User: The target is the CdiI immunity protein domain-containing protein from Comamonadaceae.

Target sequence: MRFELIDHLTKVYFGQDADILFGETGAEIMASYRESSTPAELAALRAEIADYLGSHDDVEAAFARDFPRDYIPEDFGTSAKQFLDSVLAAVQ

Starting minibinder: SIEELEESIEAKRDYIDELREEIEVEEDEEEKEFYRRSIEILEELVEKLEEHVEEEEEEERANQ

The predicted pose of the binder on its target:
């Protein structure tokens, strides 16, 4: 799967009820993600996000189709672009 | 509601099954370890959700 890490992130860390384990903010969630991830995995996630953003003319439509999500923390914005940019910032 | 919690549990168990299948065919040890960590997280979440279901059921009995 080309975007496996984004898929994993959205299903496990930003999935339904994930706030029970990780907290309510995107910053809290990404702190947990960084703690459980290797530097190589973080670099791979950054590369996948760059690839995803570069591969789609309409990122909002593509992301909603590919990675439906029920949980959107306020600190990570309201759009797919804002969400992905916030994840990138959190894993620099 | 109890029904919503049970639906969430089932969805997570289905995803756990998918990840276990990925482990069976994956040759890369780092990739298998990534899937195992994901499964551990999902299993802990399922456990917490099951505790919530029990709490809701006890509250319903107490109100009878």
């Amino acid at each position: 799967m080309r975007f496996e890490l984004i898929d994993h992130l959205t299903k496990v860390y930003f999935g339904q009820d994930a706030d029970i384990l990780f907290g309510e903010t995107g910053a809290e969630i990404m702190a947990s993600y960084r703690e459980s991830s290797t530097p190589a995995e973080l670099a791979a996630l950054r590369a996948e996000i760059a690839d995803y953003l570069g591969s789609h003319d309409d990122v909002e439509a593509a992301f909603a189709r590919d990675f439906p999500r029920d949980y959107i923390p306020e600190d990570f914005g309201t759009s797919a672009k804002q969400f992905l940019d916030s994840v990138l910032a959190a894993v620099q | 509601s109890i029904e919503e919690l049970e639906e969430s549990i089932e969805a997570k168990r289905d995803y756990i099954d998918e990840l276990r299948e990925e482990i069976e065919v994956e040759e890369d040890e780092e990739e298998k370890e990534f899937y195992r960590r994901s499964i551990e997280i999902l299993e802990e979440l399922v456990e917490k959700l099951e505790e919530h279901v029990e709490e809701e059921e006890e509250e319903e009995r107490a109100n009878q």

All structures and binding changes here are computed predictions, not lab measurements.

In the first round, would phenylalanine in place of the binder's Lys12 leave predicted binding unaffected?

Expert: No, predicted binding rises sharply. The starting design has no reliable placement on the target, whereas Phe12, on the binder's first helix, rests against target Leu21. An aromatic ring probably suits that nonpolar surface better than a charged lysine. This becomes the baseline.

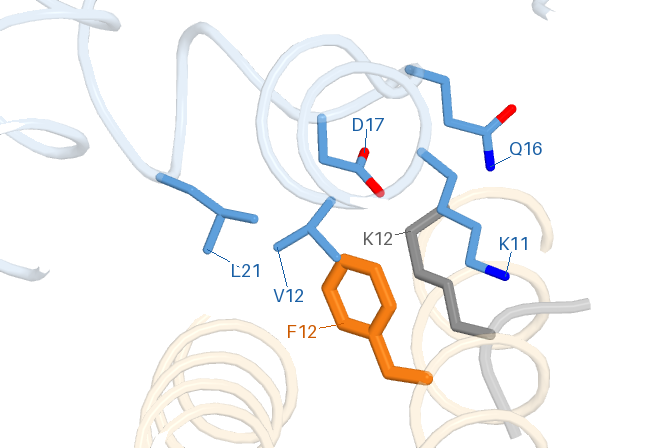
Phenylalanine (orange) in place of binder Lys12 (gray), with target Lys11, Val12, Gln16, Asp17 and Leu21 in blue. Dashes in these pictures mark polar contacts in a single prediction; only those that persist from model to model count as bonds in the text.

User: Would a variant with methionine in place of Leu45 be expected to bind less well than the baseline?

Expert: Yes, much less well in the prediction. On the second helix, Leu45 lies against target Leu21 and Phe22. Methionine keeps both and adds target Val12, but binder Phe12 loses Leu21. The longer side chain may disturb the shared packing, and leucine stays.

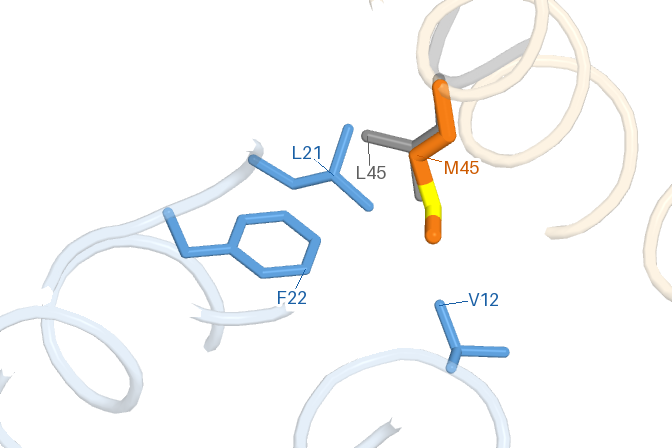
Methionine in place of binder Leu45, with target Val12, Leu21 and Phe22.

User: Does methionine in place of Phe34 reduce the binder's predicted hold?

Expert: Yes, the modelled hold is reduced. Phe34, on the second helix, meets target Leu5, His8 and Glu41. Methionine loses His8, although binder Tyr15 gains packing there. A flat ring seems the better fit, and Phe34 stays.

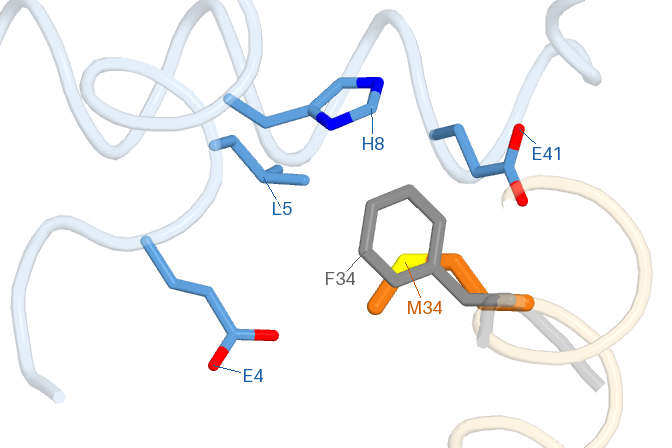
Methionine in place of binder Phe34, with target Glu4, Leu5, His8 and Glu41.

User: Is weaker binding predicted with lysine in place of Glu22?

Expert: No, better binding is predicted. Glu22, on the first helix, has no lasting target contact, while lysine forms a salt bridge with target Glu4. Binder Phe12 also gains packing on target Val12, and binder Tyr15 on target His8. Pairing opposite charges may seat the helix more closely. Lys22 joins Phe12 in the baseline.

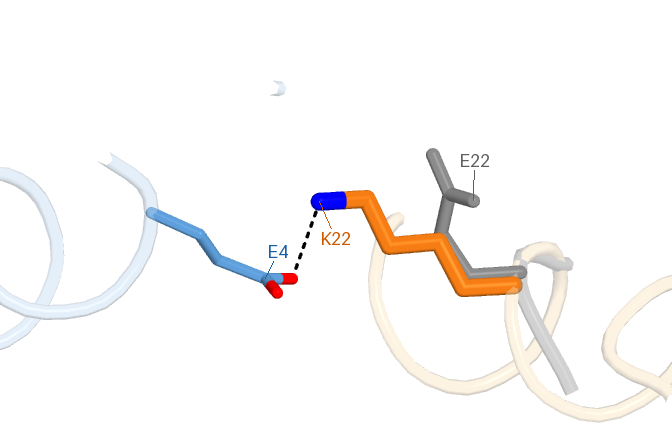
Lysine in place of binder Glu22, with target Glu4.

User: Where does glutamine in place of His52 land relative to the baseline?

Expert: On par in predicted binding. His52, on the second helix, leans on target Ile20, which glutamine only grazes. That contact appears to matter little, and the edit is not kept.

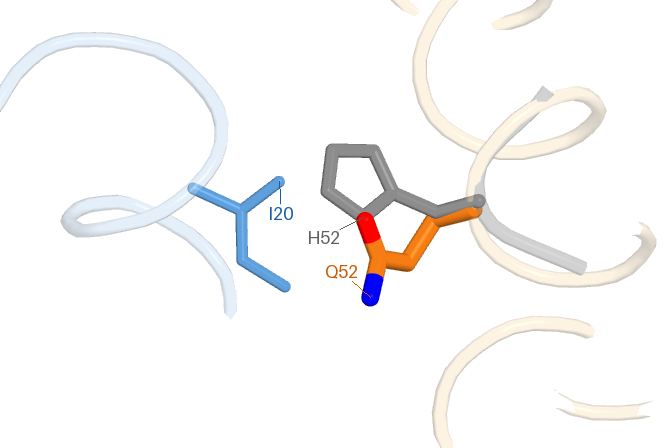
Glutamine in place of binder His52, with target Ile20.

User: Is it true that tyrosine in place of His52 would leave modelled binding unaffected?

Expert: Yes, computed binding is essentially unaffected. Tyrosine lies against target Ile20 as histidine does, with no apparent benefit from its larger ring. The baseline keeps His52.

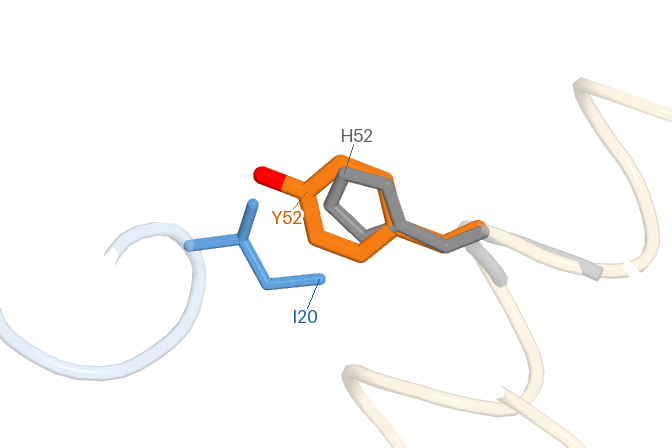
Tyrosine in place of binder His52, with target Ile20.

User: Would the binder do less well with asparagine in place of Leu45?

Expert: Yes, it is predicted to bind less well. Asparagine keeps target Leu21 and hydrogen-bonds to the target's Val12 backbone, but loses Phe22. Binder Ile41 and Leu49 gain target Tyr13 and Ile20, respectively. Meanwhile, binder Phe12 loses target Val12, and binder Tyr15 loses its hydrogen bond and packing with target His8. A polar amide probably suits this greasy patch poorly, and Leu45 stays.

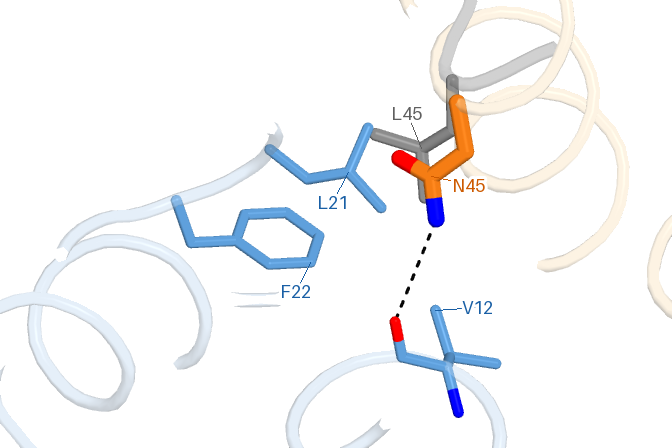
Asparagine in place of binder Leu45, with target Val12, Leu21 and Phe22.

User: Does lysine in place of Phe12 loosen the modelled hold on the target?

Expert: Yes, the predicted hold is greatly reduced. Phe12 covers target Val12 and Leu21, and restoring lysine leaves no dependable binding arrangement, even with binder Lys22 present. This supports Phe12 as a nonpolar anchor, and it stays.

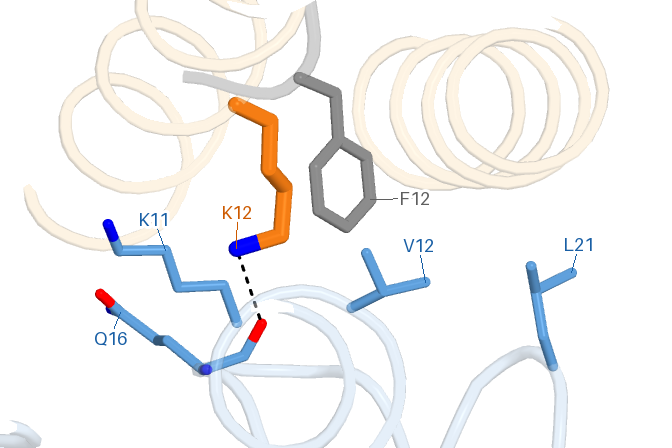
Lysine in place of binder Phe12, with target Lys11, Val12, Gln16 and Leu21.

User: Is weaker binding expected with arginine in place of the binder's Glu4?

Expert: No, comparable binding is expected. Early in the first helix, both residues make a backbone hydrogen bond with target Gln16. Arginine removes a negative charge near target Asp17 but gives up packing against Gln16. These effects may cancel or simply be small. The baseline is unchanged.

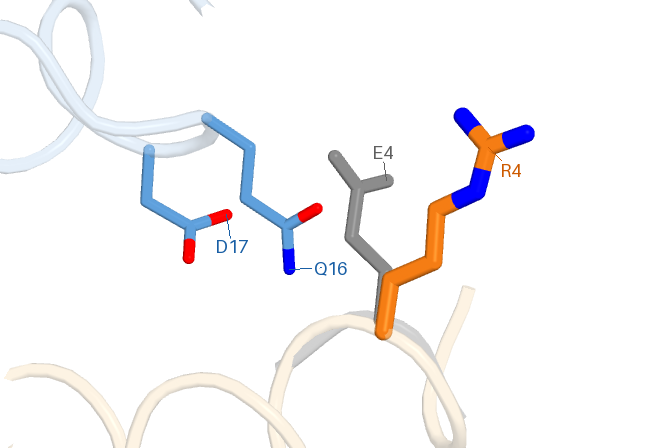
Arginine in place of binder Glu4, with target Gln16 and Asp17.

User: Where does leucine in place of Arg37 land against the baseline?

Expert: Far below it in predicted binding. From the second helix, Arg37 hydrogen-bonds to the backbone of target Ser36 and forms a salt bridge with target Glu41. Leucine's side chain can do neither and only brushes Glu41, while binder Phe34 loses target His8. These losses plausibly explain the drop. Arg37 stays.

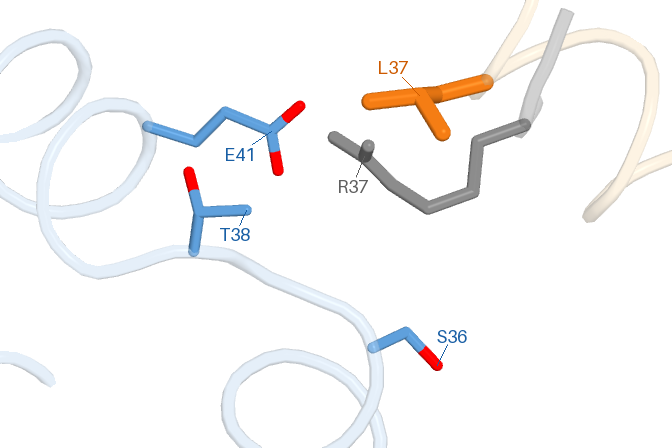
Leucine in place of binder Arg37, with target Ser36, Thr38 and Glu41.

User: Would glutamine in place of Ser8 leave computed binding unaffected?

Expert: Yes, modelled binding is about the same. Ser8, on the first helix, hydrogen-bonds to target Gln16 and Asp17, whereas glutamine just rests against Gln16. Those bonds may add little, since water competes for such groups. The edit is not kept.

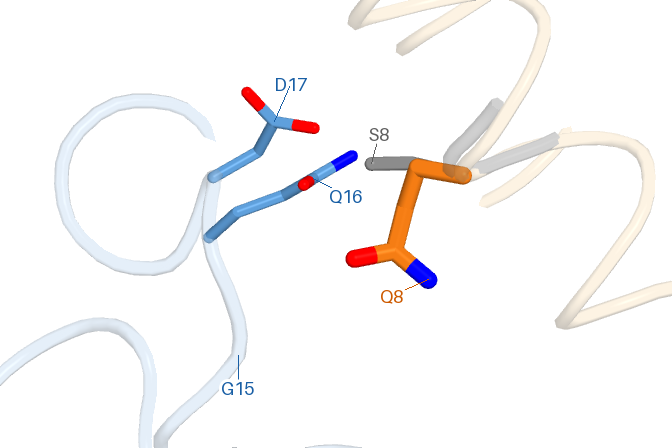
Glutamine in place of binder Ser8, with target Gly15, Gln16 and Asp17.

User: Would a variant with histidine in place of Tyr35 be expected to bind less well?

Expert: Yes, far less well by prediction. Tyr35, on the second helix, hydrogen-bonds to target Glu4 and lies against it. Histidine scarcely reaches that residue, and binder Phe12 loses target Val12. Tyrosine's length and hydroxyl probably matter here, and it stays.

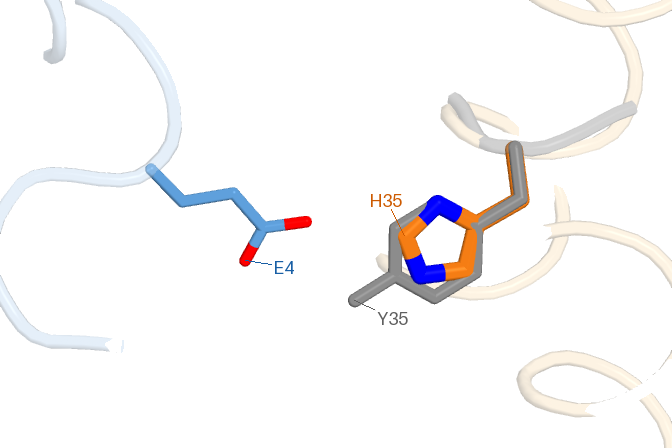
Histidine in place of binder Tyr35, with target Glu4.

User: Does glutamine in place of Glu7 reduce the predicted hold?

Expert: No, the computed hold is essentially unaffected. Either residue at this first-helix position only skims target Gln16, so the charge seems unimportant. The baseline stands.

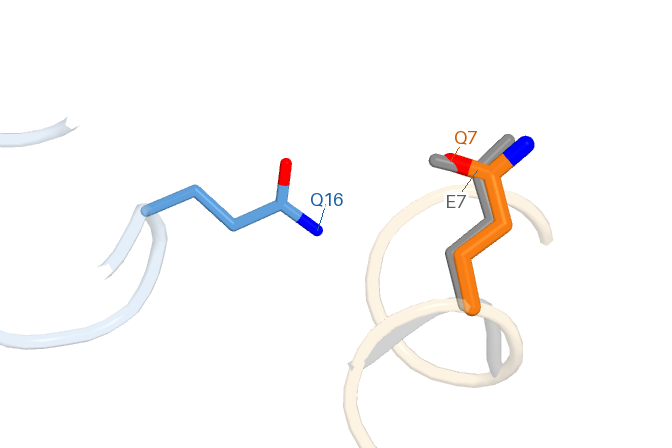
Glutamine in place of binder Glu7, with target Gln16.

User: Would weaker binding be expected with arginine in place of Glu18?

Expert: Yes, much weaker binding is predicted. Glu18, on the first helix, makes only glancing contact with target Lys11, but arginine brings a positive charge close to that lysine. Binder Phe12 loses target Val12, and binder Tyr15 and Phe34 lose their packing against target His8. Repulsion may unsettle the wider interface. Glu18 stays.

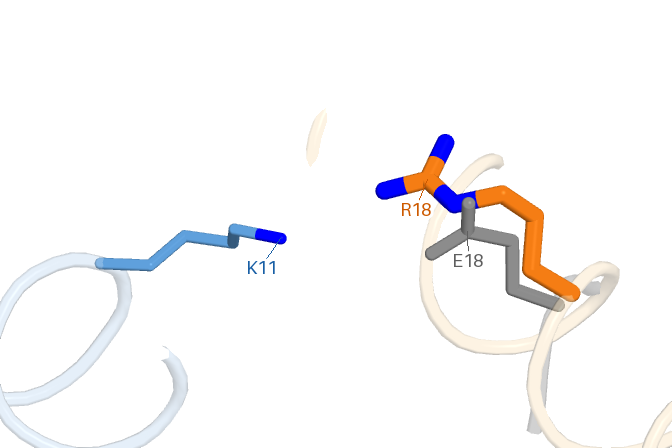
Arginine in place of binder Glu18, with target Lys11.

User: Where does tyrosine in place of Arg37 land?

Expert: Far below the baseline in modelled binding. Tyrosine keeps the hydrogen bond to the target's Ser36 backbone and also nestles against that residue. However, the salt bridge to target Glu41 disappears, and binder Phe34 loses target His8. The hydrogen bond alone appears insufficient, and the edit is dropped.

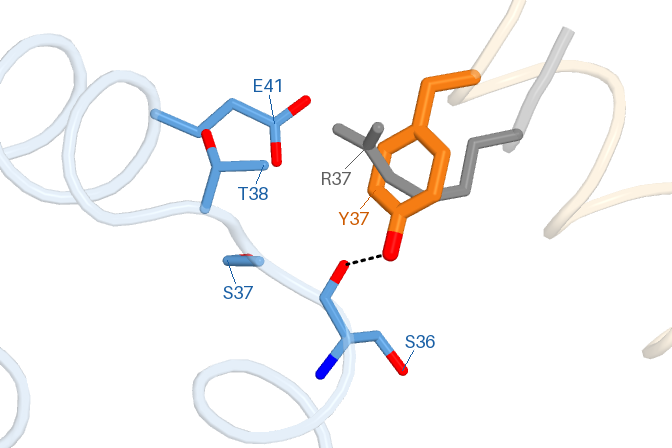
Tyrosine in place of binder Arg37, with target Ser36, Ser37, Thr38 and Glu41.

User: Is it true that glycine in place of Arg37 would leave modelled binding unaffected?

Expert: No, predicted binding drops steeply. Glycine keeps neither of arginine's links to target Ser36 and Glu41, and binder Phe34 loses target His8 and Glu41. Glycine may also weaken the helix, but every replacement tried here loses the salt bridge and the Phe34 contact with His8, suggesting a common cause. Arg37 stays.

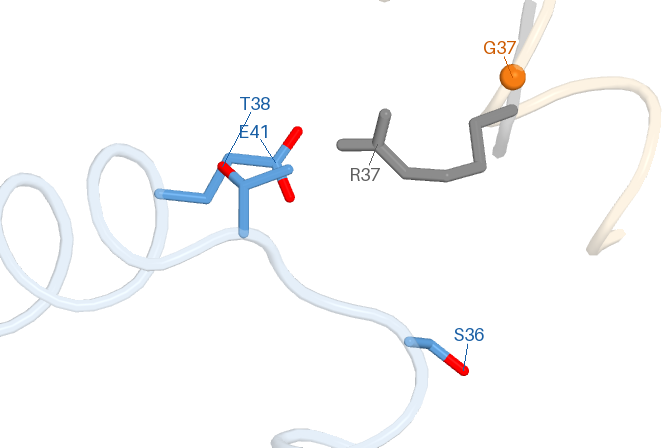
Glycine in place of binder Arg37, with target Ser36, Thr38 and Glu41.

User: Which design is best overall?

Expert: The one with phenylalanine in place of Lys12 and lysine in place of Glu22. It has a confidently modelled interface and is predicted to bind far better than the start.

Final sequence: SIEELEESIEAFRDYIDELREKIEVEEDEEEKEFYRRSIEILEELVEKLEEHVEEEEEEERANQ

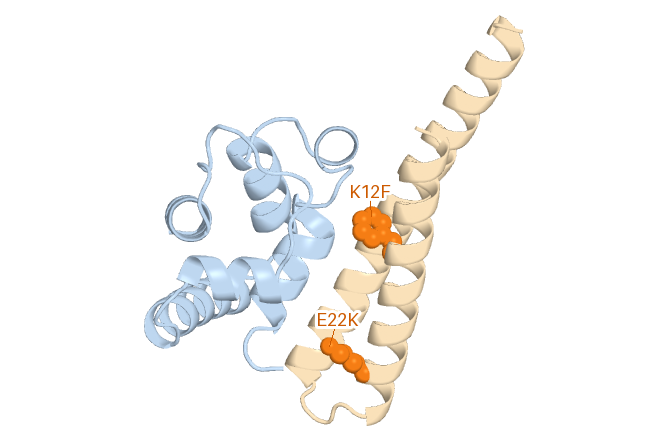
The final complex, with the target pale blue, the binder pale orange, and binder Phe12 and Lys22 as orange spheres.

User: What does this target want from a binder?

Expert: The predictions favor well-fitted nonpolar side chains over target Val12, Leu21 and Phe22, supplied by binder Phe12 and Leu45. They also favor an aromatic ring at binder position 34, beside target Leu5 and His8. Binder Tyr15 contacts His8 too, though no round tests it directly.

The target's acidic residues appear to want long, complementary partners: binder Lys22 and Tyr35 for target Glu4, and binder Arg37 for target Glu41. Binder positions 4, 7, 8 and 52 tolerate the edits tried, without gain.

On the binder, the predictions argue against lysine at 12, arginine at 18 near target Lys11, methionine at 34 or 45, asparagine at 45, histidine at 35, and giving up the salt bridge at 37. They favor edits that preserve neighboring contacts, since a side chain can gain a contact while the interface as a whole suffers.